Q: What chemical problem does this site on a gammaproteobacterial thioesterase pose for a nanobody?

A: Acidic and basic side chains lie among small nonpolar patches, across a helix, strands and loops. A binder has to cover the greasy spots while accommodating the charges beside them. Every structure and binding effect here is computed, not measured.

Q: These are the starting sequences, numbered straight along each chain rather than by an antibody scheme.

Target: MDAERAERILQRLNASNRNTLMETIGISYTAVGEDFLEARMEIGPVVHQPMGILHGGASAALAESVGSAASALQLDLDRQFAVGMALDIQHLKSVRSGAVTARAEAIHLGRSTHLWDIRLRDEQDRTIAVSRLSMMVLDRSD

Nanobody: QVQLVESGGGLVQVGGSLRLSCVVSGSIFSLAVIGWYRQAPGKRREMVADILISGKAFYAGSVKGRFTISRDNAKKTSYLQMNNVKPEDTGVYYCRLRGSRTYWGQGTQVTVSS

The two are predicted to dock like this:
């Protein structure tokens, strides 16, 4: 993958966030490679829970978004698509401000199932959550 | 082989300016997010700024409006322009390259004297 292709992928992914949950909570895609995708989300009132720390559900939405987009990049979307099957997330650290970076790395890219390992980190590179996302790969009908 | 070499650190007076450089050897520079991080004595390394392959930049709140990150893909170099420096900007500044793998430079010391 060259830099021009990587930039086009990120631009297209970020453009597709228009009028979605990702736009509303401020998710943007920041880096891509052959088997990984990264996204970033700023921490502010939109994603706070009542005690003023990052909402665990916002972290889950970030994990789901980056893993789902990563699966889509692995597919021929004219012939296939992927849907979320299961997400788990373990919240390890609270964070109040700054930004969260989520990185999805492929564990398994099978014909019918993708499994992603997703690590969420704060601006001090501390792991604040770990997640796994399984995706079901489906064929489009003729 | 990928190597990152920072330069431009040193002593600077409060309110002064300093420009750090990070030269990257290898072809991966243009594919990567380039960041500057800093570590003060007794503290964890923290993000200062990141710059994407598109040129879009992100800054830690403590440096926003004072520091500017840039990249020159032809020279495989990232710059951190530090303006209006404060005592809390003292630390070792590291260049970080994030692509398929993460690479760190050796660091360059910045000391802000009053």
């Amino acid at each position: 993958m060259d830099a021009e292709r990587a930039e086009r992928i990120l631009q297209r992914l970020n453009a597709s966030n228009r009028n979605t949950l990702m736009e509303t909570i401020g998710i943007s895609y920041t880096a891509v490679g052959e088997d990984f995708l990264e996204a970033r989300m700023e921490i502010g009132p939109v994603v706070h829970q009542p005690m003023g720390i990052l909402h665990g559900g916002a972290s889950a939405a970030l994990a789901e978004s980056v893993g789902s987009a990563a699966s889509a990049l692995q597919l021929d979307l004219d012939r296939q698509f992927a849907v979320g099957m299961a997400l788990d997330i373990q919240h390890l650290k609270s964070v109040r401000s700054g930004a969260v970076t989520a990185r999805a790395e492929a564990i398994h890219l099978g014909r019918s199932t993708h499994l992603w390992d997703i690590r969420l980190r704060d601006e001090q590179d501390r792991t604040i959550a770990v997640s796994r996302l399984s995706m079901m790969v489906l064929d489009r009908s003729d | 082989q990928v190597q990152l070499v920072e330069s431009g650190g040193g002593l600077v007076q409060v309110g002064g300016s300093l420009r750090l450089s990070c030269v990257v050897s290898g072809s991966i520079f243009s594919l990567a997010v380039i960041g500057w991080y800093r570590q003060a004595p007794g503290k964890r390394r923290e993000m200062v700024a990141d710059i994407l392959i598109s040129g879009k930049a992100f800054y830690a709140g403590s440096v926003k409006g004072r520091f500017t990150i840039s990249r020159d893909n032809a020279k495989k170099t990232s710059y951190l322009q530090m303006n209006n420096v404060k005592p809390e900007d003292t630390g070792v500044y590291y260049c970080r390259l994030r692509g398929s793998r993460t690479y760190w430079g050796q660091g360059t010391q910045v000391t802000v004297s009053s």

Does L31M+V33A weaken or strengthen predicted binding?

A: It weakens it greatly. In the binder's CDR1, Leu31 rests against target Asp2 and Ala3, while Val33 grazes Thr30 and Ala31. With a more flexible chain at one position and a smaller one at the other, no reliable placement emerges. Either swap could be responsible.

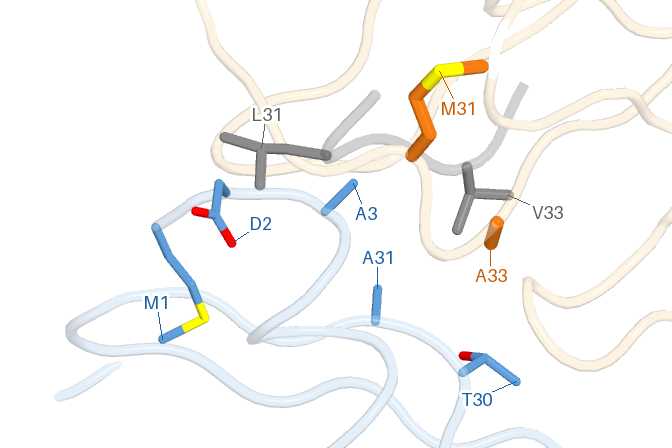
L31M+V33A near target Met1, Asp2, Ala3, Thr30 and Ala31, with old side chains gray, new ones orange and target residues blue. In every panel, a dashed line is a polar contact in that particular model; only those that persist from model to model count as bonds in the text.

Q: Is L52V an upgrade over the current lead?

A: No, it's a large predicted downgrade. Binder Leu52, in CDR2, leans on target Thr30, and the valine version has no convincing binding mode. Valine is also nonpolar, but may be too short to reach.

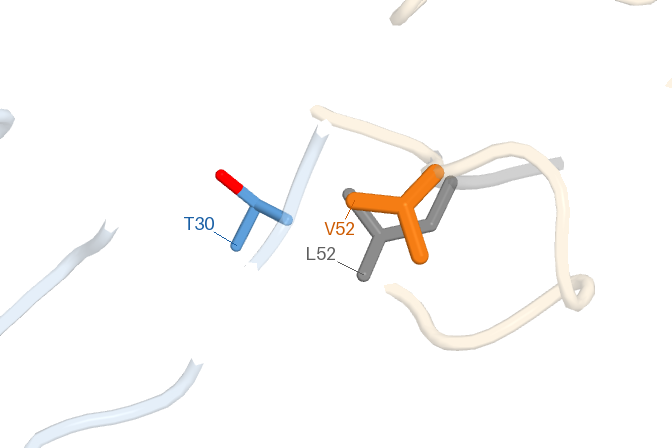
L52V beside target Thr30.

Q: Evaluate L52F+G99A: better binder, worse binder, or equivalent?

A: Far worse, by prediction. The swaps enlarge the binder's Leu52, against target Thr30, and its CDR3 Gly99, whose backbone hydrogen-bonds to target Arg103. The complex becomes too uncertain to show which change is at fault.

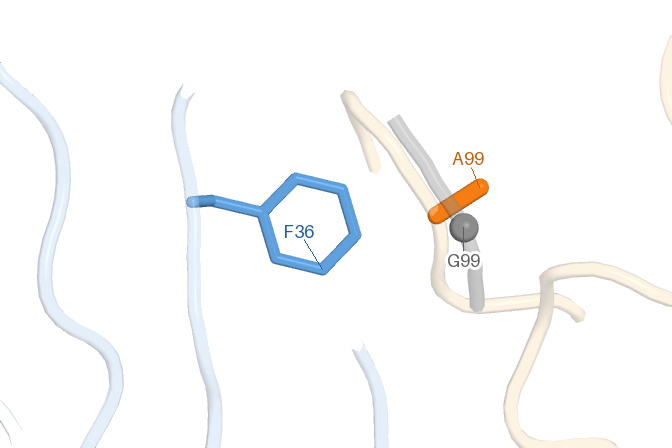
G99A near target Phe36.

Q: What does L52T do to binding?

A: It's predicted to weaken it sharply, leaving no dependable pose. Like valine, threonine is short and branches next to the backbone, so it probably can't reproduce leucine's fit against target Thr30.

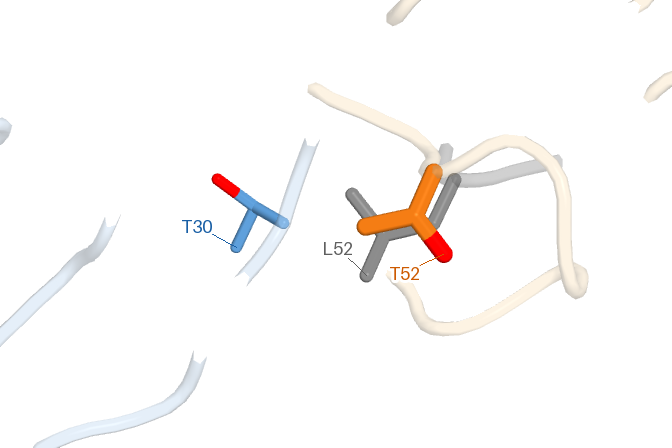
L52T beside target Thr30.

Q: Does S30G improve on the current lead?

A: No, it's a sideways move in the predictions. Position 30 in the binder's CDR1 only brushes target Ala3, as serine or glycine. The lead keeps serine.

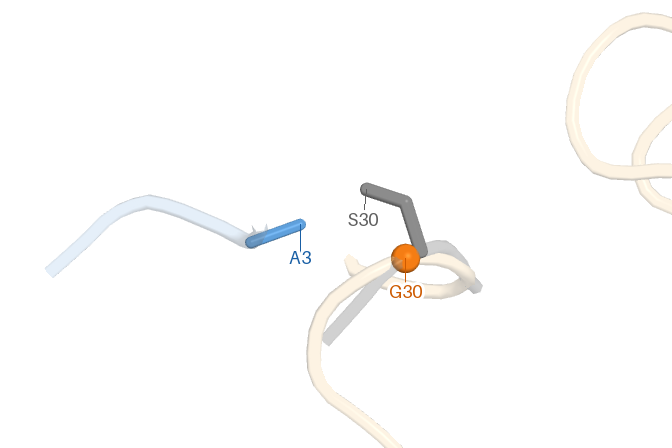
S30G near target Ala3.

Q: Is I53D better, worse or equivalent?

A: Much worse, as modelled. The binder's CDR2 Ile53 lies against Ala6 and Glu7 on the target helix. Aspartate would trade nonpolar surface for a negative charge next to a glutamate, which plausibly explains why no credible complex results.

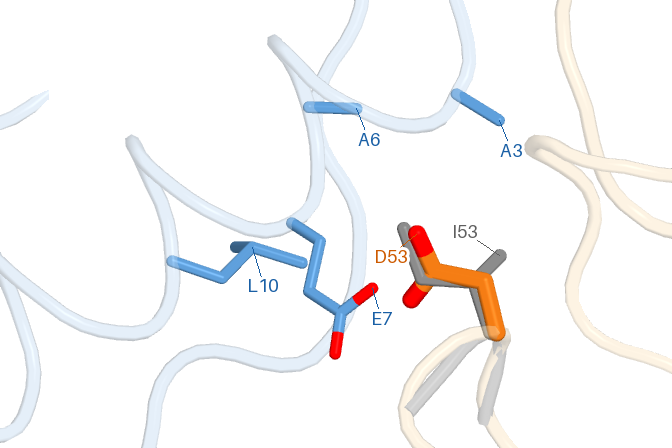
I53D laid onto the earlier design's pose, with target Ala3, Ala6, Glu7 and Leu10.

Q: Does R98Y weaken or strengthen binding?

A: It's expected to weaken it severely. Binder Arg98, in CDR3, lies along target Glu38 and forms a salt bridge with it. Neutral tyrosine cannot supply that pairing, a likely reason the nanobody finds no settled position.

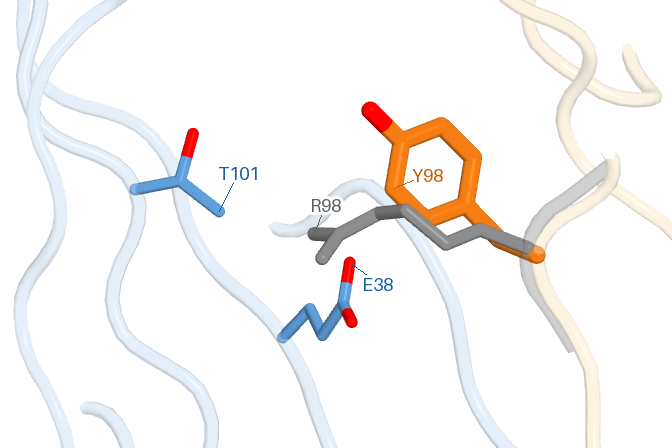
R98Y laid onto the earlier design's pose, with target Glu38 and Thr101.

Q: Is I34V+I53M an upgrade?

A: Yes, a predicted upgrade, and it becomes the current lead. Binder Met53 keeps isoleucine's contacts with target Ala6 and Glu7 and adds Ala3, perhaps because its longer, flexible chain follows the helix. Position 34 in CDR1 has no lasting target contact either way, but this design can't separate the swaps.

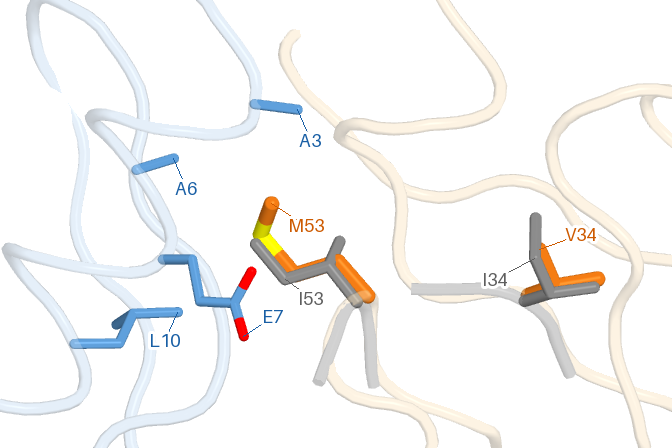
I34V+I53M with target Ala3, Ala6, Glu7 and Leu10.

Q: How does S30G+L52T compare: better, worse or equivalent?

A: Far worse, in the computed comparison, with no trustworthy pose. Binder Ser30 only skims target Ala3, whereas Leu52 sits against Thr30. L52T is the likelier cause, given its effect alone on the starting design.

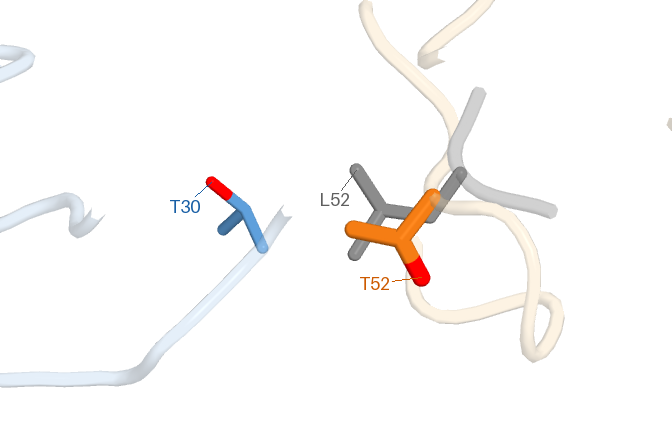
L52T next to target Thr30.

Q: Which way does I28T move binding?

A: It strengthens predicted binding and joins the current lead. Neither isoleucine nor threonine at this binder CDR1 position touches the target consistently, so the contacts don't explain the gain.

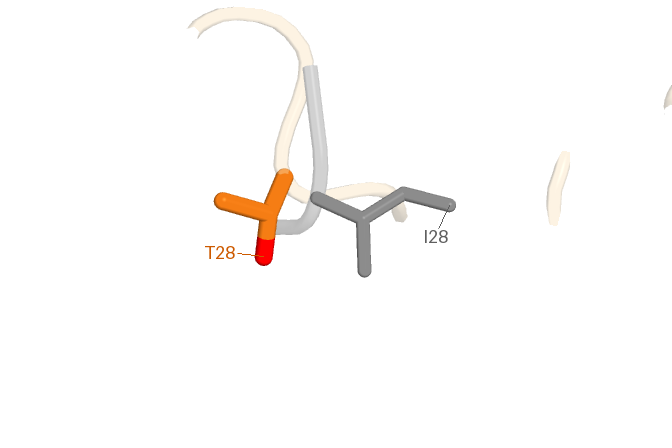
I28T, with no target residue close enough to be drawn.

Q: Is S30G an upgrade on this lead?

A: No, it's a predicted downgrade. The binder's glancing contact with target Ala3 persists and offers no explanation. Glycine may loosen CDR1 in a way that matters more here than in the starting design.

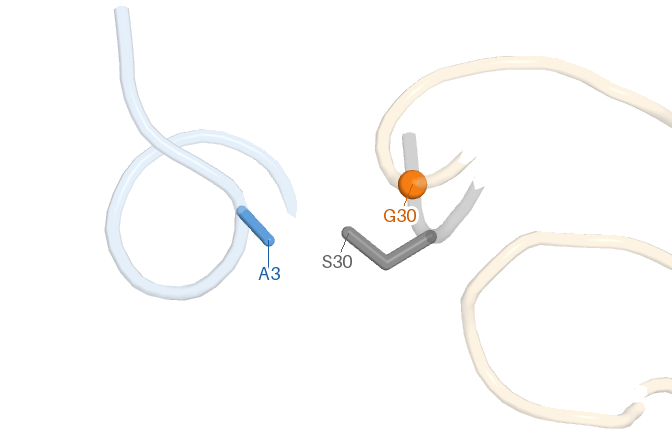
S30G beside target Ala3.

Q: Evaluate L52T+M53I: better, worse or equivalent?

A: A much worse binder, by prediction. Binder Thr52 still meets target Thr30, while Ile53 keeps Ala6 and Glu7, loses Ala3 and picks up Leu10. Both swaps may contribute, and touching Thr30 evidently doesn't guarantee a good fit.

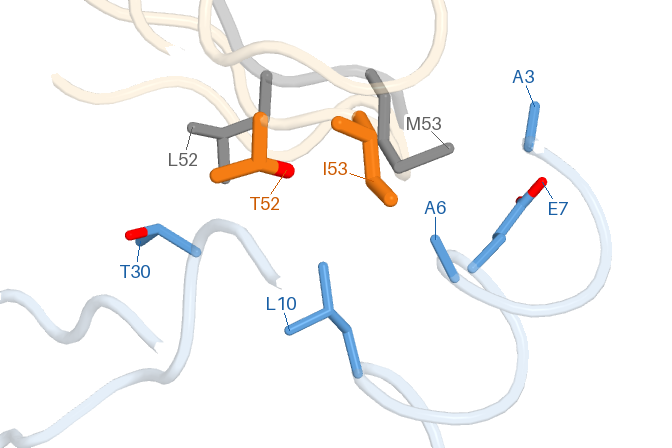
L52T+M53I with target Ala3, Ala6, Glu7, Leu10 and Thr30.

Q: Does A57G+G99Y weaken or strengthen binding?

A: It strengthens it in the model, and both swaps enter the current lead. Binder Tyr99 retains glycine's backbone hydrogen bond to target Arg103. It also settles against Val32, Gly33 and Phe36 and hydrogen-bonds to the Val32 backbone, which suits a ring carrying a hydroxyl. Position 57 in CDR2 has no stable target contact before or after. Tyrosine is the more visible explanation, though it isn't isolated.

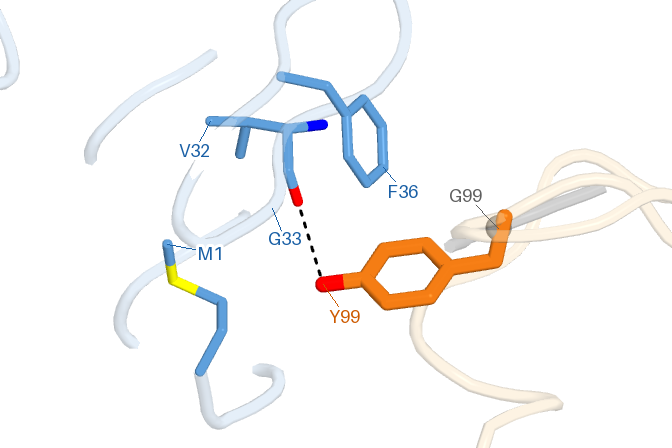
G99Y with target Met1, Val32, Gly33 and Phe36.

Q: Is M53I an upgrade over the current lead?

A: No, it's a computed downgrade. Binder Met53 now spans target Ala3, Ala6, Glu7 and Leu10, and isoleucine gives up Ala3. Elsewhere, binder Leu31 gains contact with target Asp2, while Tyr99 stops packing against Val32. This lone swap supports methionine's value, probably through its reach.

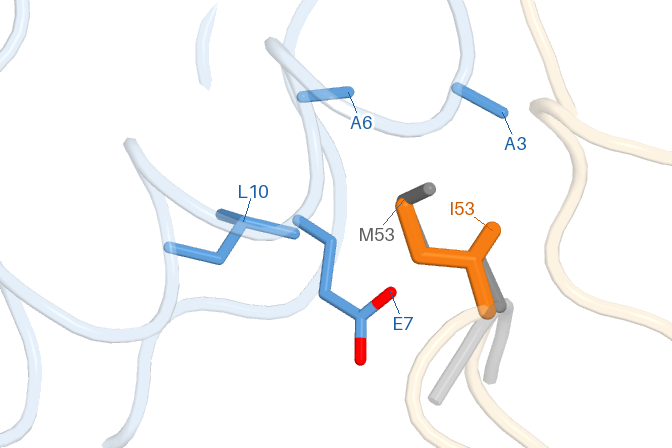
M53I with target Ala3, Ala6, Glu7 and Leu10.

Q: Is M53I+Y99G better, worse or equivalent?

A: Worse, as predicted. Binder Ile53 loses target Ala3 and Leu10. Gly99 keeps the backbone bond to target Arg103 but none of tyrosine's other contacts. Binder Leu31 picks up target Asp2, apparently without compensating. Since M53I alone is also worse, tyrosine's share is unclear.

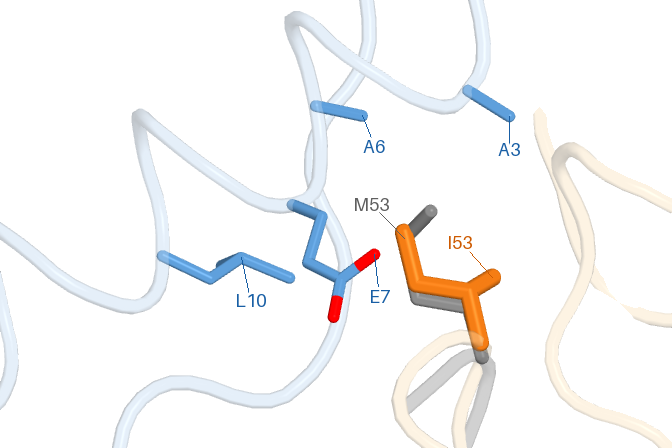
M53I near target Ala3, Ala6, Glu7 and Leu10.

Q: Does S30G+Y99G weaken or strengthen binding?

A: It weakens predicted binding greatly. Binder Gly30 still grazes target Ala3, and Gly99 still bonds to Arg103, but the contacts with Val32, Gly33 and Phe36 vanish. That loss plausibly matters, although S30G can be costly by itself.

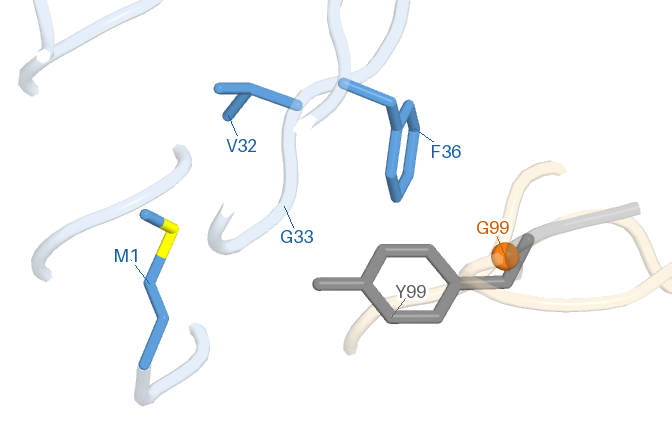
Y99G with target Met1, Val32, Gly33 and Phe36.

Q: Which design comes out best overall?

A: The one carrying I28T+I34V+I53M+A57G+G99Y. It is predicted to bind far better than the start, with moderate confidence in its interface.

Final nanobody: QVQLVESGGGLVQVGGSLRLSCVVSGSTFSLAVVGWYRQAPGKRREMVADILMSGKGFYAGSVKGRFTISRDNAKKTSYLQMNNVKPEDTGVYYCRLRYSRTYWGQGTQVTVSS

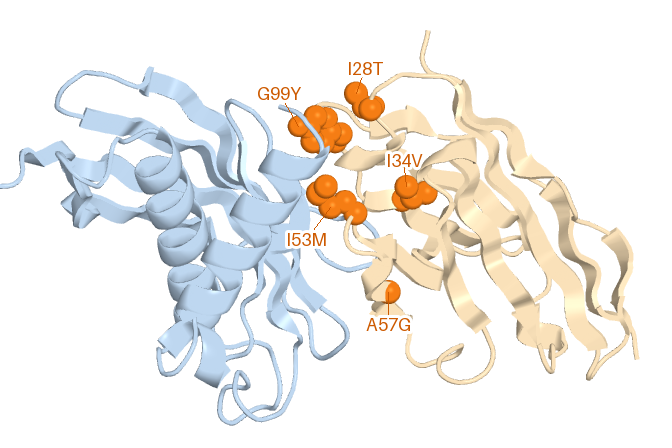
The final complex, with the target pale blue, the binder pale orange and side chains that differ from the start as orange spheres.

Q: What does this target want from a binder?

A: The predictions favor well-fitted nonpolar side chains in CDR2: Leu52 against target Thr30, and flexible Met53 along the helix from Ala3 to Leu10. In CDR3 they favor positive Arg98 opposite target Glu38 and, less certainly, aromatic Tyr99 against Val32, Gly33 and Phe36. Binder Thr28 is preferred to isoleucine for reasons the contacts don't reveal.

The modelled interface also uses binder Leu31 against target Met1 and Ala3, and several contacts never probed by a swap. The binder's Arg96 forms a salt bridge with target Asp125, its Ser100 backbone bonds to Arg103, and its Phe58 rests on Arg40. Framework Met47 pairs backbones with target Glu123, while framework Arg44 lies against Arg126 despite their like charges.

The predictions argue against short, branched residues at binder position 52, aspartate at 53 and giving up the charge at 98. Glycine at 30 is neutral at best.